Target, the gliding motility lipoprotein GldD from Bacteroidota: MKKNRYIFGLALLFISAMVACKPETIMPKPRGYFKIDLPEQHTYRTFDSTGFPFTFEYPVYGNVVQDLNLIKEEKEPYWINVSFPSVNAMVYLSYKVIAPGADLNNLVIESYKLTNAHNKKADFIEAPPFTTKSGLEGVFYTVGGNAASVYQFYVTDKSKHFIRGSLYFNSTPNADSIAPAAAFLRKDIEHLIETLKFR

Starting design, an 86-residue minibinder: MVRSLIESAAAAVREFGFPENEDSKAELRYLYRNLIRQAIEESPGDEQAARDVEDQFLEELGEPFSDEERERLRAAGERIYDEHNS

Predicted structure:
């Protein structure tokens, strides 16, 4: 089951710090019992770059960035990241055009294989399907267990456009406070998905 | 029916091994580069931290890649590290 451990292996450094380190420095401390520098509100701005086959809303504390060498080497000009420096996290977005007649089943299978590669010794993977109000469909994956949750998803119009997204946090030995940030970000990722439009 | 794509995909993936197609390998290359970049940003100046991420990725997720492809991944990782420190 090597595939089920691979993302967990890298995220294990990241995730076990979140789970194994439920620090108890929060005890009756004078001021800072637990501190995450999260925004107080979920406020959004729009990504709408000319020539992109999609638009979405993302949180104002995020930055859309692109790995120029990656997109050139892979010939994938619409792959972007949404960086969240304040919480040391990033969403990777990949985009694919569904070729007529064949590729949706394969894209869905491969998305599940990639997510399931994290599933070795995790207690469970939750994979609820969803439909946005605009009629896009997808699956939102949550990996549970002794590691902090890693969110992955795909979204498609089932005819032409397919996006896969993955949320990762930077690994730190003392990232015990990541769990509140992950919960906060889940709401913003769900908003991104809900506002996603293909054109 | 509506569940046919998802149910077929889930069942097939439970019975399949590693991803084989080029799209999945491209997704893994994407992940590789981003995880290295994150490691560098978290531990600036700690080249070993980035190298540890590379080694773990290739050990756990490297099976789809030939030796030549793994060498190209490591070269990309070195480039990312050098760009961060320039």
């Amino acid at each position: 089951m090597k595939k089920n451990r691979y993302i967990f292996g890298l995220a294990l450094l990241f995730i076990s710090a979140m789970v194994a380190c439920k620090p108890e420095t929060i005890m009756p401390k004078p001021r800072g019992y637990f501190k995450i520098d999260l925004p107080e509100q979920h406020t959004y701005r729009t990504f709408d770059s000319t020539g992109f086959p999609f638009t979405f809303e993302y949180p104002v504390y995020g930055n859309v960035v692109q790995d120029l060498n990656l997109i050139k080497e892979e010939k994938e000009p619409y792959w972007i990241n949404v960086s969240f420096p304040s919480v040391n996290a990033m969403v990777y977005l990949s985009y694919k055009v569904i070729a007529p007649g064949a590729d949706l089943n394969n894209l869905v299978i491969e998305s599940y294989k990639l997510t399931n590669a994290h599933n070795k010794k995790a207690d469970f993977i939750e994979a609820p399907p969803f439909t946005t109000k605009s009629g896009l469909e997808g699956v939102f994956y949550t990996v549970g267990g002794n590691a902090a949750s890693v969110y992955q998803f795909y979204v498609t119009d089932k005819s032409k456009h397919f996006i896969r997204g993955s949320l990762y946090f930077n690994s730190t030995p003392n990232a015990d406070s990541i769990a509140p940030a992950a919960a906060f970000l889940r709401k913003d990722i769900e908003h991104l998905i809900e506002t996603l439009k293909f054109r | 029916m509506v569940r046919s794509l998802i149910e077929s995909a889930a069942a097939a993936v439970r019975e399949f091994g590693f991803p084989e197609n080029e799209d999945s390998k491209a997704e893994l290359r994407y992940l590789y580069r981003n995880l290295i970049r994150q490691a560098i940003e978290e531990s600036p100046g700690d080249e070993q931290a980035a190298r540890d991420v590379e080694d773990q990725f290739l050990e756990e997720l490297g099976e789809p890649f030939s030796d030549e492809e793994r060498e190209r991944l490591r070269a990309a990782g070195e480039r990312i590290y050098d760009e961060h420190n320039s």

The site on GldD combines strand residues such as Y92, K96 and Y168 with helical stretches around E73 and K113. The binder meets it mainly through helices 1 and 2. All structures and changes in binding here are computed, not measured. Each step mutates the binder and is compared with the baseline, the best design so far.

## Step 1: position 33

Problem: In helix 2, R33 forms salt bridges with target D67 and E73 and lies against N69 and L70. What does R to M at position 33 do?

Solution: Predicted binding is weaker, with no reliable placement of the binder. This acidic patch probably needs the positive charge.

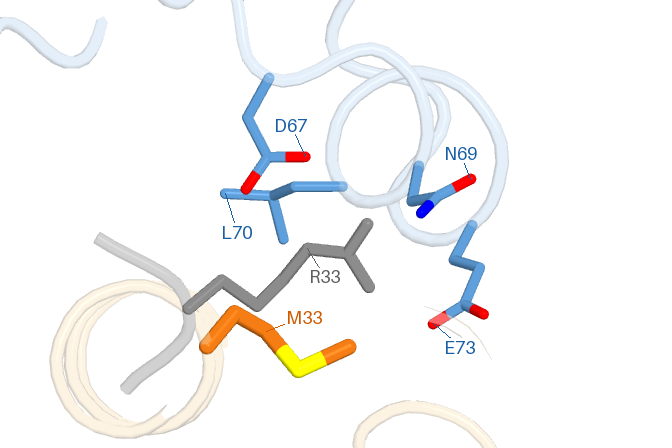
R to M at position 33 near target D67, N69, L70 and E73, with the old side chain gray, the new orange and target residues blue. Throughout, dashed lines are the polar contacts of just the one model drawn; the text counts only contacts that most of the models share.

## Step 2: position 14

Problem: R14, in helix 1, has no consistent target contact. What follows from R to F at position 14?

Solution: Predicted binding is about the same, though the binder's placement is uncertain. The baseline stays.

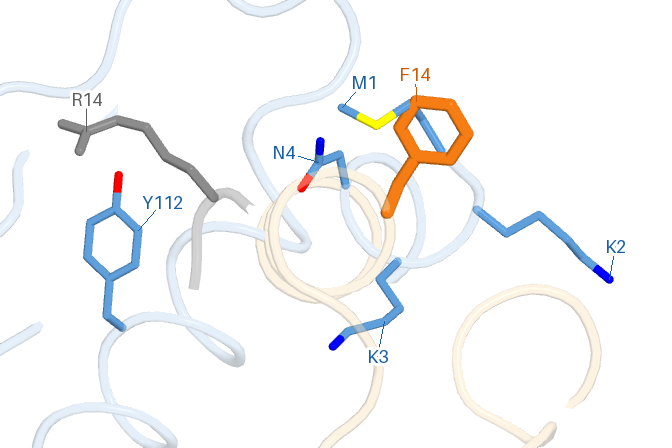
R to F at position 14, overlaid on the earlier pose, with target residues including Y112.

## Step 3: position 21

Problem: Loop residue N21 only grazes target N106 and E110. How does N to F at position 21 fare?

Solution: It is a predicted loss, and the pose is unresolved. A bulky nonpolar ring may be a poor match for these polar neighbors.

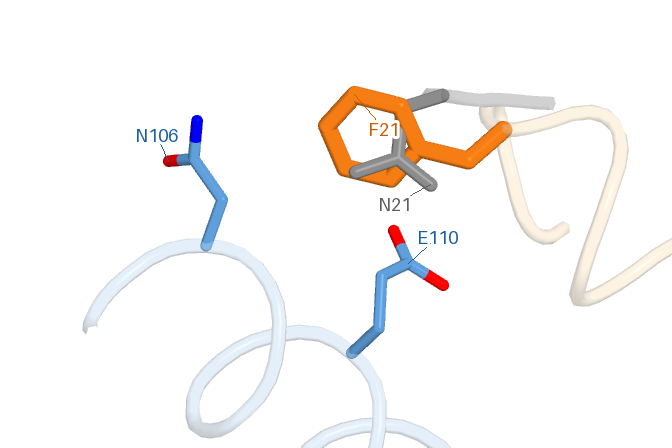
N to F at position 21 beside target N106 and E110.

## Step 4: position 24

Problem: S24, in helix 2, hydrogen-bonds to target E110. What about S to G at position 24?

Solution: The variant is predicted to bind more weakly and has no dependable pose. Glycine removes the hydroxyl and may loosen the helix.

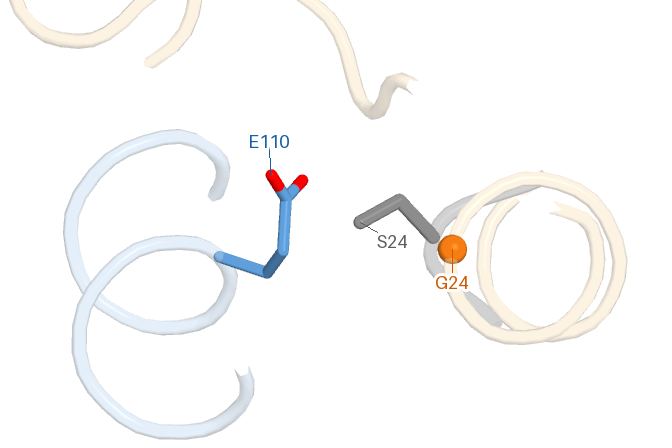
S to G at position 24, overlaid on the earlier pose, beside target E110.

## Step 5: position 30

Problem: Y30, in helix 2, rests against target L70, W79, Y92 and S94 and hydrogen-bonds to N81 and the I80 and L93 backbone. What does Y to M at position 30 change?

Solution: Predicted binding is essentially unchanged, so Y30 stays. M30 keeps only L70 and W79. The binder shifts, pairing its E27 with target R164, which may offset the lost bonds.

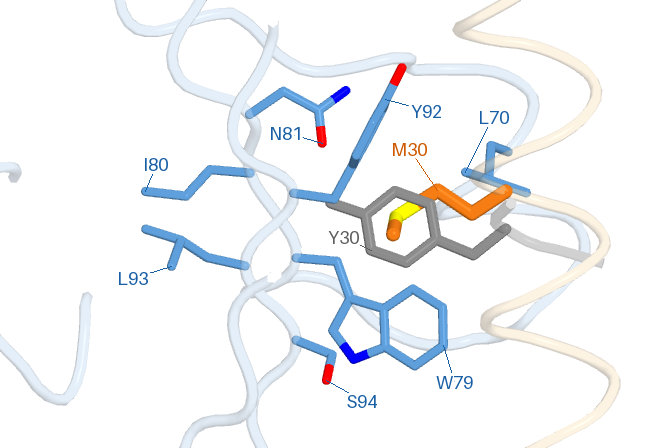
Y to M at position 30 among target residues including L70, W79, N81 and Y92.

## Step 6: positions 27, 33 and 37

Problem: In helix 2, E27 bonds to target S94 and touches L114, R33 pairs with D67 and E73, and R37 pairs with D67. What comes of E to D at position 27, R to E at 33 and R to I at 37?

Solution: Predicted binding is weaker, and no clear pose emerges. Losing two positive charges and adding a negative one at an acidic patch is a plausible cause, but the mutations cannot be separated.

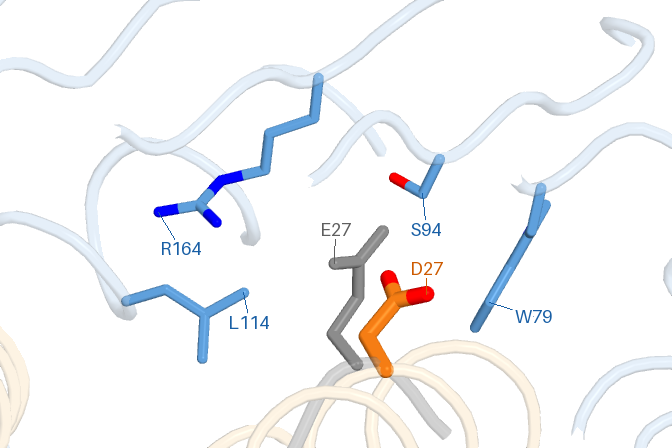
E to D at position 27, overlaid on the earlier pose, with target W79, S94, L114 and R164.

## Step 7: position 5

Problem: L5, in helix 1, just brushes target N105. What is the effect of L to M at position 5?

Solution: Predicted binding holds level, and the baseline stays. In a shifted pose M5 reaches target Y168 while binder Y30 leaves S94, perhaps an even trade.

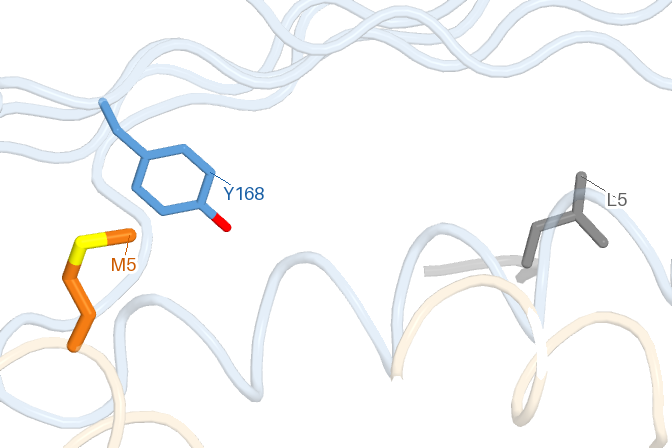
L to M at position 5 near target Y168, with the old binder overlaid on the new pose.

## Step 8: position 27

Problem: E27 hydrogen-bonds to target S94 and lies against L114. How does E to H at position 27 compare?

Solution: The result is a predicted loss, without a trustworthy pose. Glutamate's reach and charge probably suit this spot near target R164.

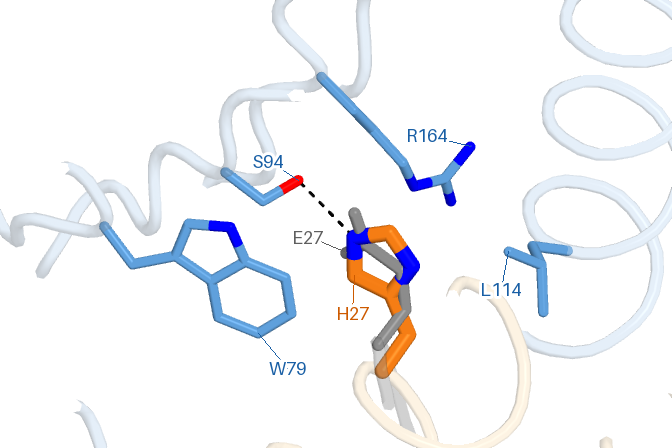
E to H at position 27 with target W79, S94, L114 and R164.

## Step 9: positions 5, 13 and 38

Problem: In helix 1, L5 skims target N105 and V13 touches K113. In helix 2, Q38 hydrogen-bonds to Y92. What follows from L to E at position 5, V to F at 13 and Q to R at 38?

Solution: Predicted binding is stronger, and all three enter the baseline. The binder shifts: F13 meets target L114 and A117, E5 and R38 meet Y168, and R38 bonds to the F169 backbone. Binder E27 pairs with R164, while D23 nears target E76. Added packing may help, but no single mutation can be credited.

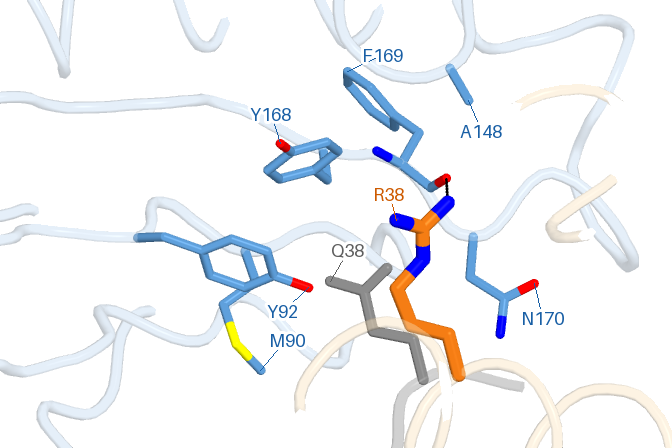
Q to R at position 38 with target residues including Y92, Y168 and F169.

## Step 10: position 23

Problem: D23, in helix 2, lies against target K96 and close to E76. What does D to S at position 23 do?

Solution: It brings a large predicted gain and is carried forward. S23 still touches K96, and binder S8 now reaches target K120. Neutral serine probably relieves repulsion from E76.

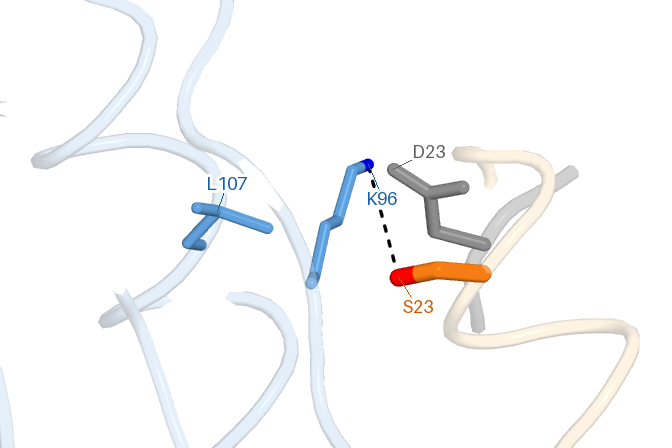
D to S at position 23 beside target K96 and L107.

## Step 11: position 34

Problem: N34, in helix 2, rests against target Y92. What about N to H at position 34?

Solution: The design is predicted to bind more tightly and becomes the baseline. H34 hydrogen-bonds to Y92 and packs against Y168, suggesting that a polar ring suits these tyrosines.

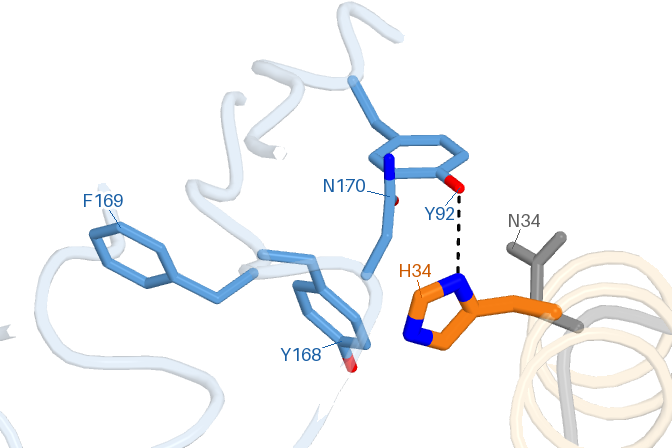
N to H at position 34 with target Y92, Y168, F169 and N170.

## Step 12: position 12

Problem: A12, in helix 1, makes only glancing contact with target N116 and A117. How does A to G at position 12 fare?

Solution: Predicted binding is much weaker. The local contacts hardly change, but binder E27 rearranges and loses its salt bridge to target K96. Glycine may destabilize helix 1.

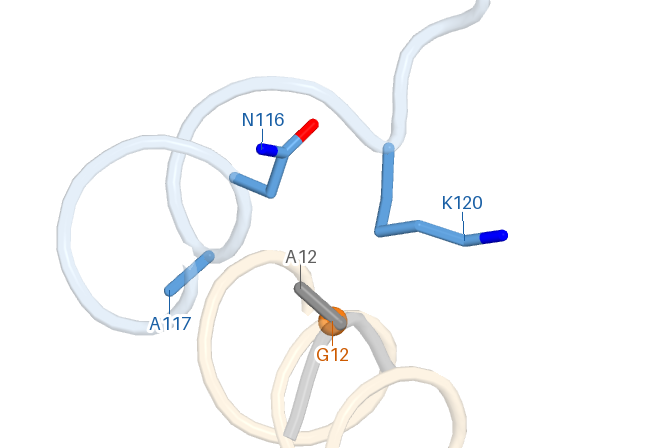
A to G at position 12 near target N116, A117 and K120.

## Step 13: position 9

Problem: A9, in helix 1, sits against target A117. What is the effect of A to L at position 9?

Solution: The variant is predicted to bind far more weakly. L9 adds target H118, but binder F13 leaves L114, F16 leaves Y112, and E20 loses its salt bridge to K113. The extra bulk probably displaces the helix.

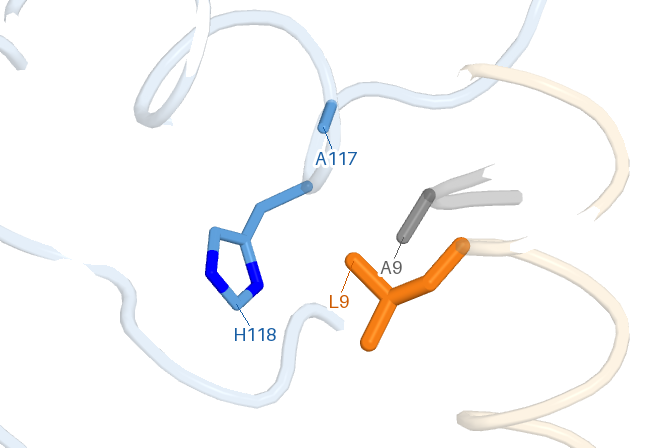
A to L at position 9 beside target A117 and H118.

## Step 14: position 18

Problem: Loop residue F18 hydrogen-bonds through its backbone to target K113. What does F to P at position 18 change?

Solution: It causes a large predicted loss. The bond survives and so cannot explain this. Proline may distort the loop, since binder F13, E27 and Y30 each lose a contact.

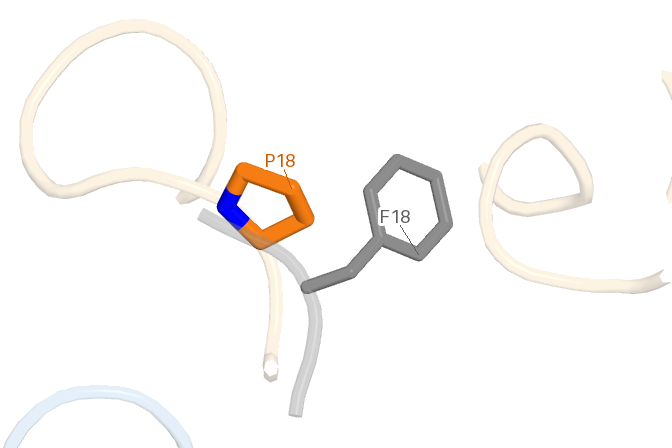
F to P at position 18, with no target residue close enough to draw.

## Step 15: positions 21, 23 and 42

Problem: N21 bonds to target N106 and E110, S23 touches K96, and E42, in helix 2, bonds to T172. What comes of N to E at position 21, S to E at 23 and E to S at 42?

Solution: Predicted binding is far weaker. The hydrogen bonds to N106 and T172 disappear, while the E110 and K96 contacts remain. New negative charge near target E76 and E110 may also hurt, though no cause is isolated.

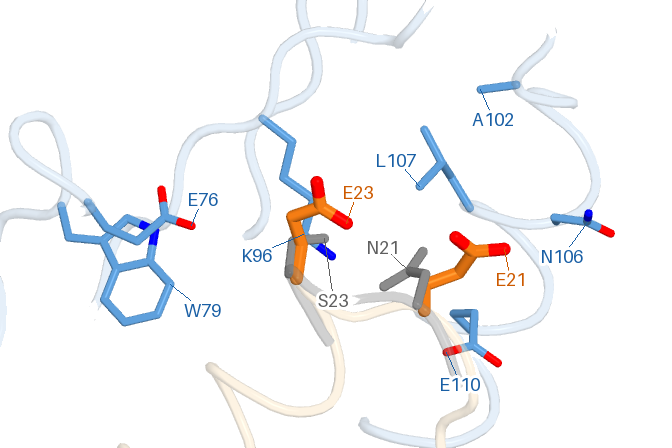
N to E at position 21 and S to E at 23, with target residues including E76, K96, N106 and E110.

## What the target wants

The best design comes from step 11 and carries E5, F13, S23, H34 and R38. It is predicted to bind far more tightly than the start, with a confidently modelled interface.

Final design: MVRSEIESAAAAFREFGFPENESSKAELRYLYRHLIRRAIEESPGDEQAARDVEDQFLEELGEPFSDEERERLRAAGERIYDEHNS

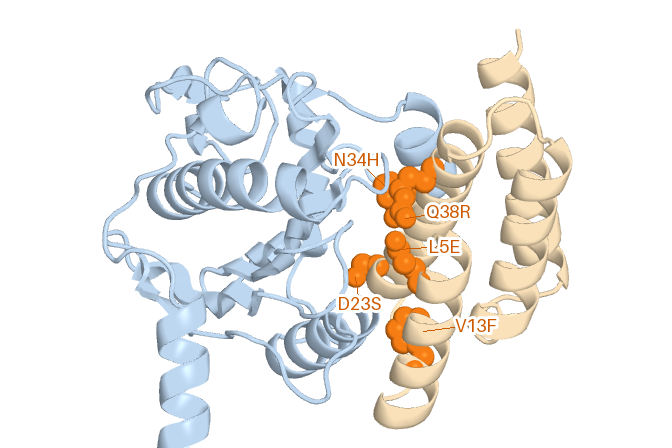
The final complex, with the target pale blue, the binder pale orange and the changed side chains as orange spheres.

The predictions favor a binder whose helix 2 matches the target's charges: arginines at 29, 33 and 37 facing D67, E73 and E74, glutamate at 27 between K96 and R164, and a small neutral residue at 23. Polar side chains fit at 21 and 24, and histidine at 34 engages Y92 and Y168. Y30 packs against L70 and W79, although methionine serves about as well in the starting design.

In helix 1, the predictions favor alanine at 9 and 12. F13 lies against L114 and A117, but like E5 and R38 it was tested only in combination. They argue against bulk at 9 or 21, glycine at 12 or 24, proline at 18, negative charge at 23, and removing the charge at 27 or 33.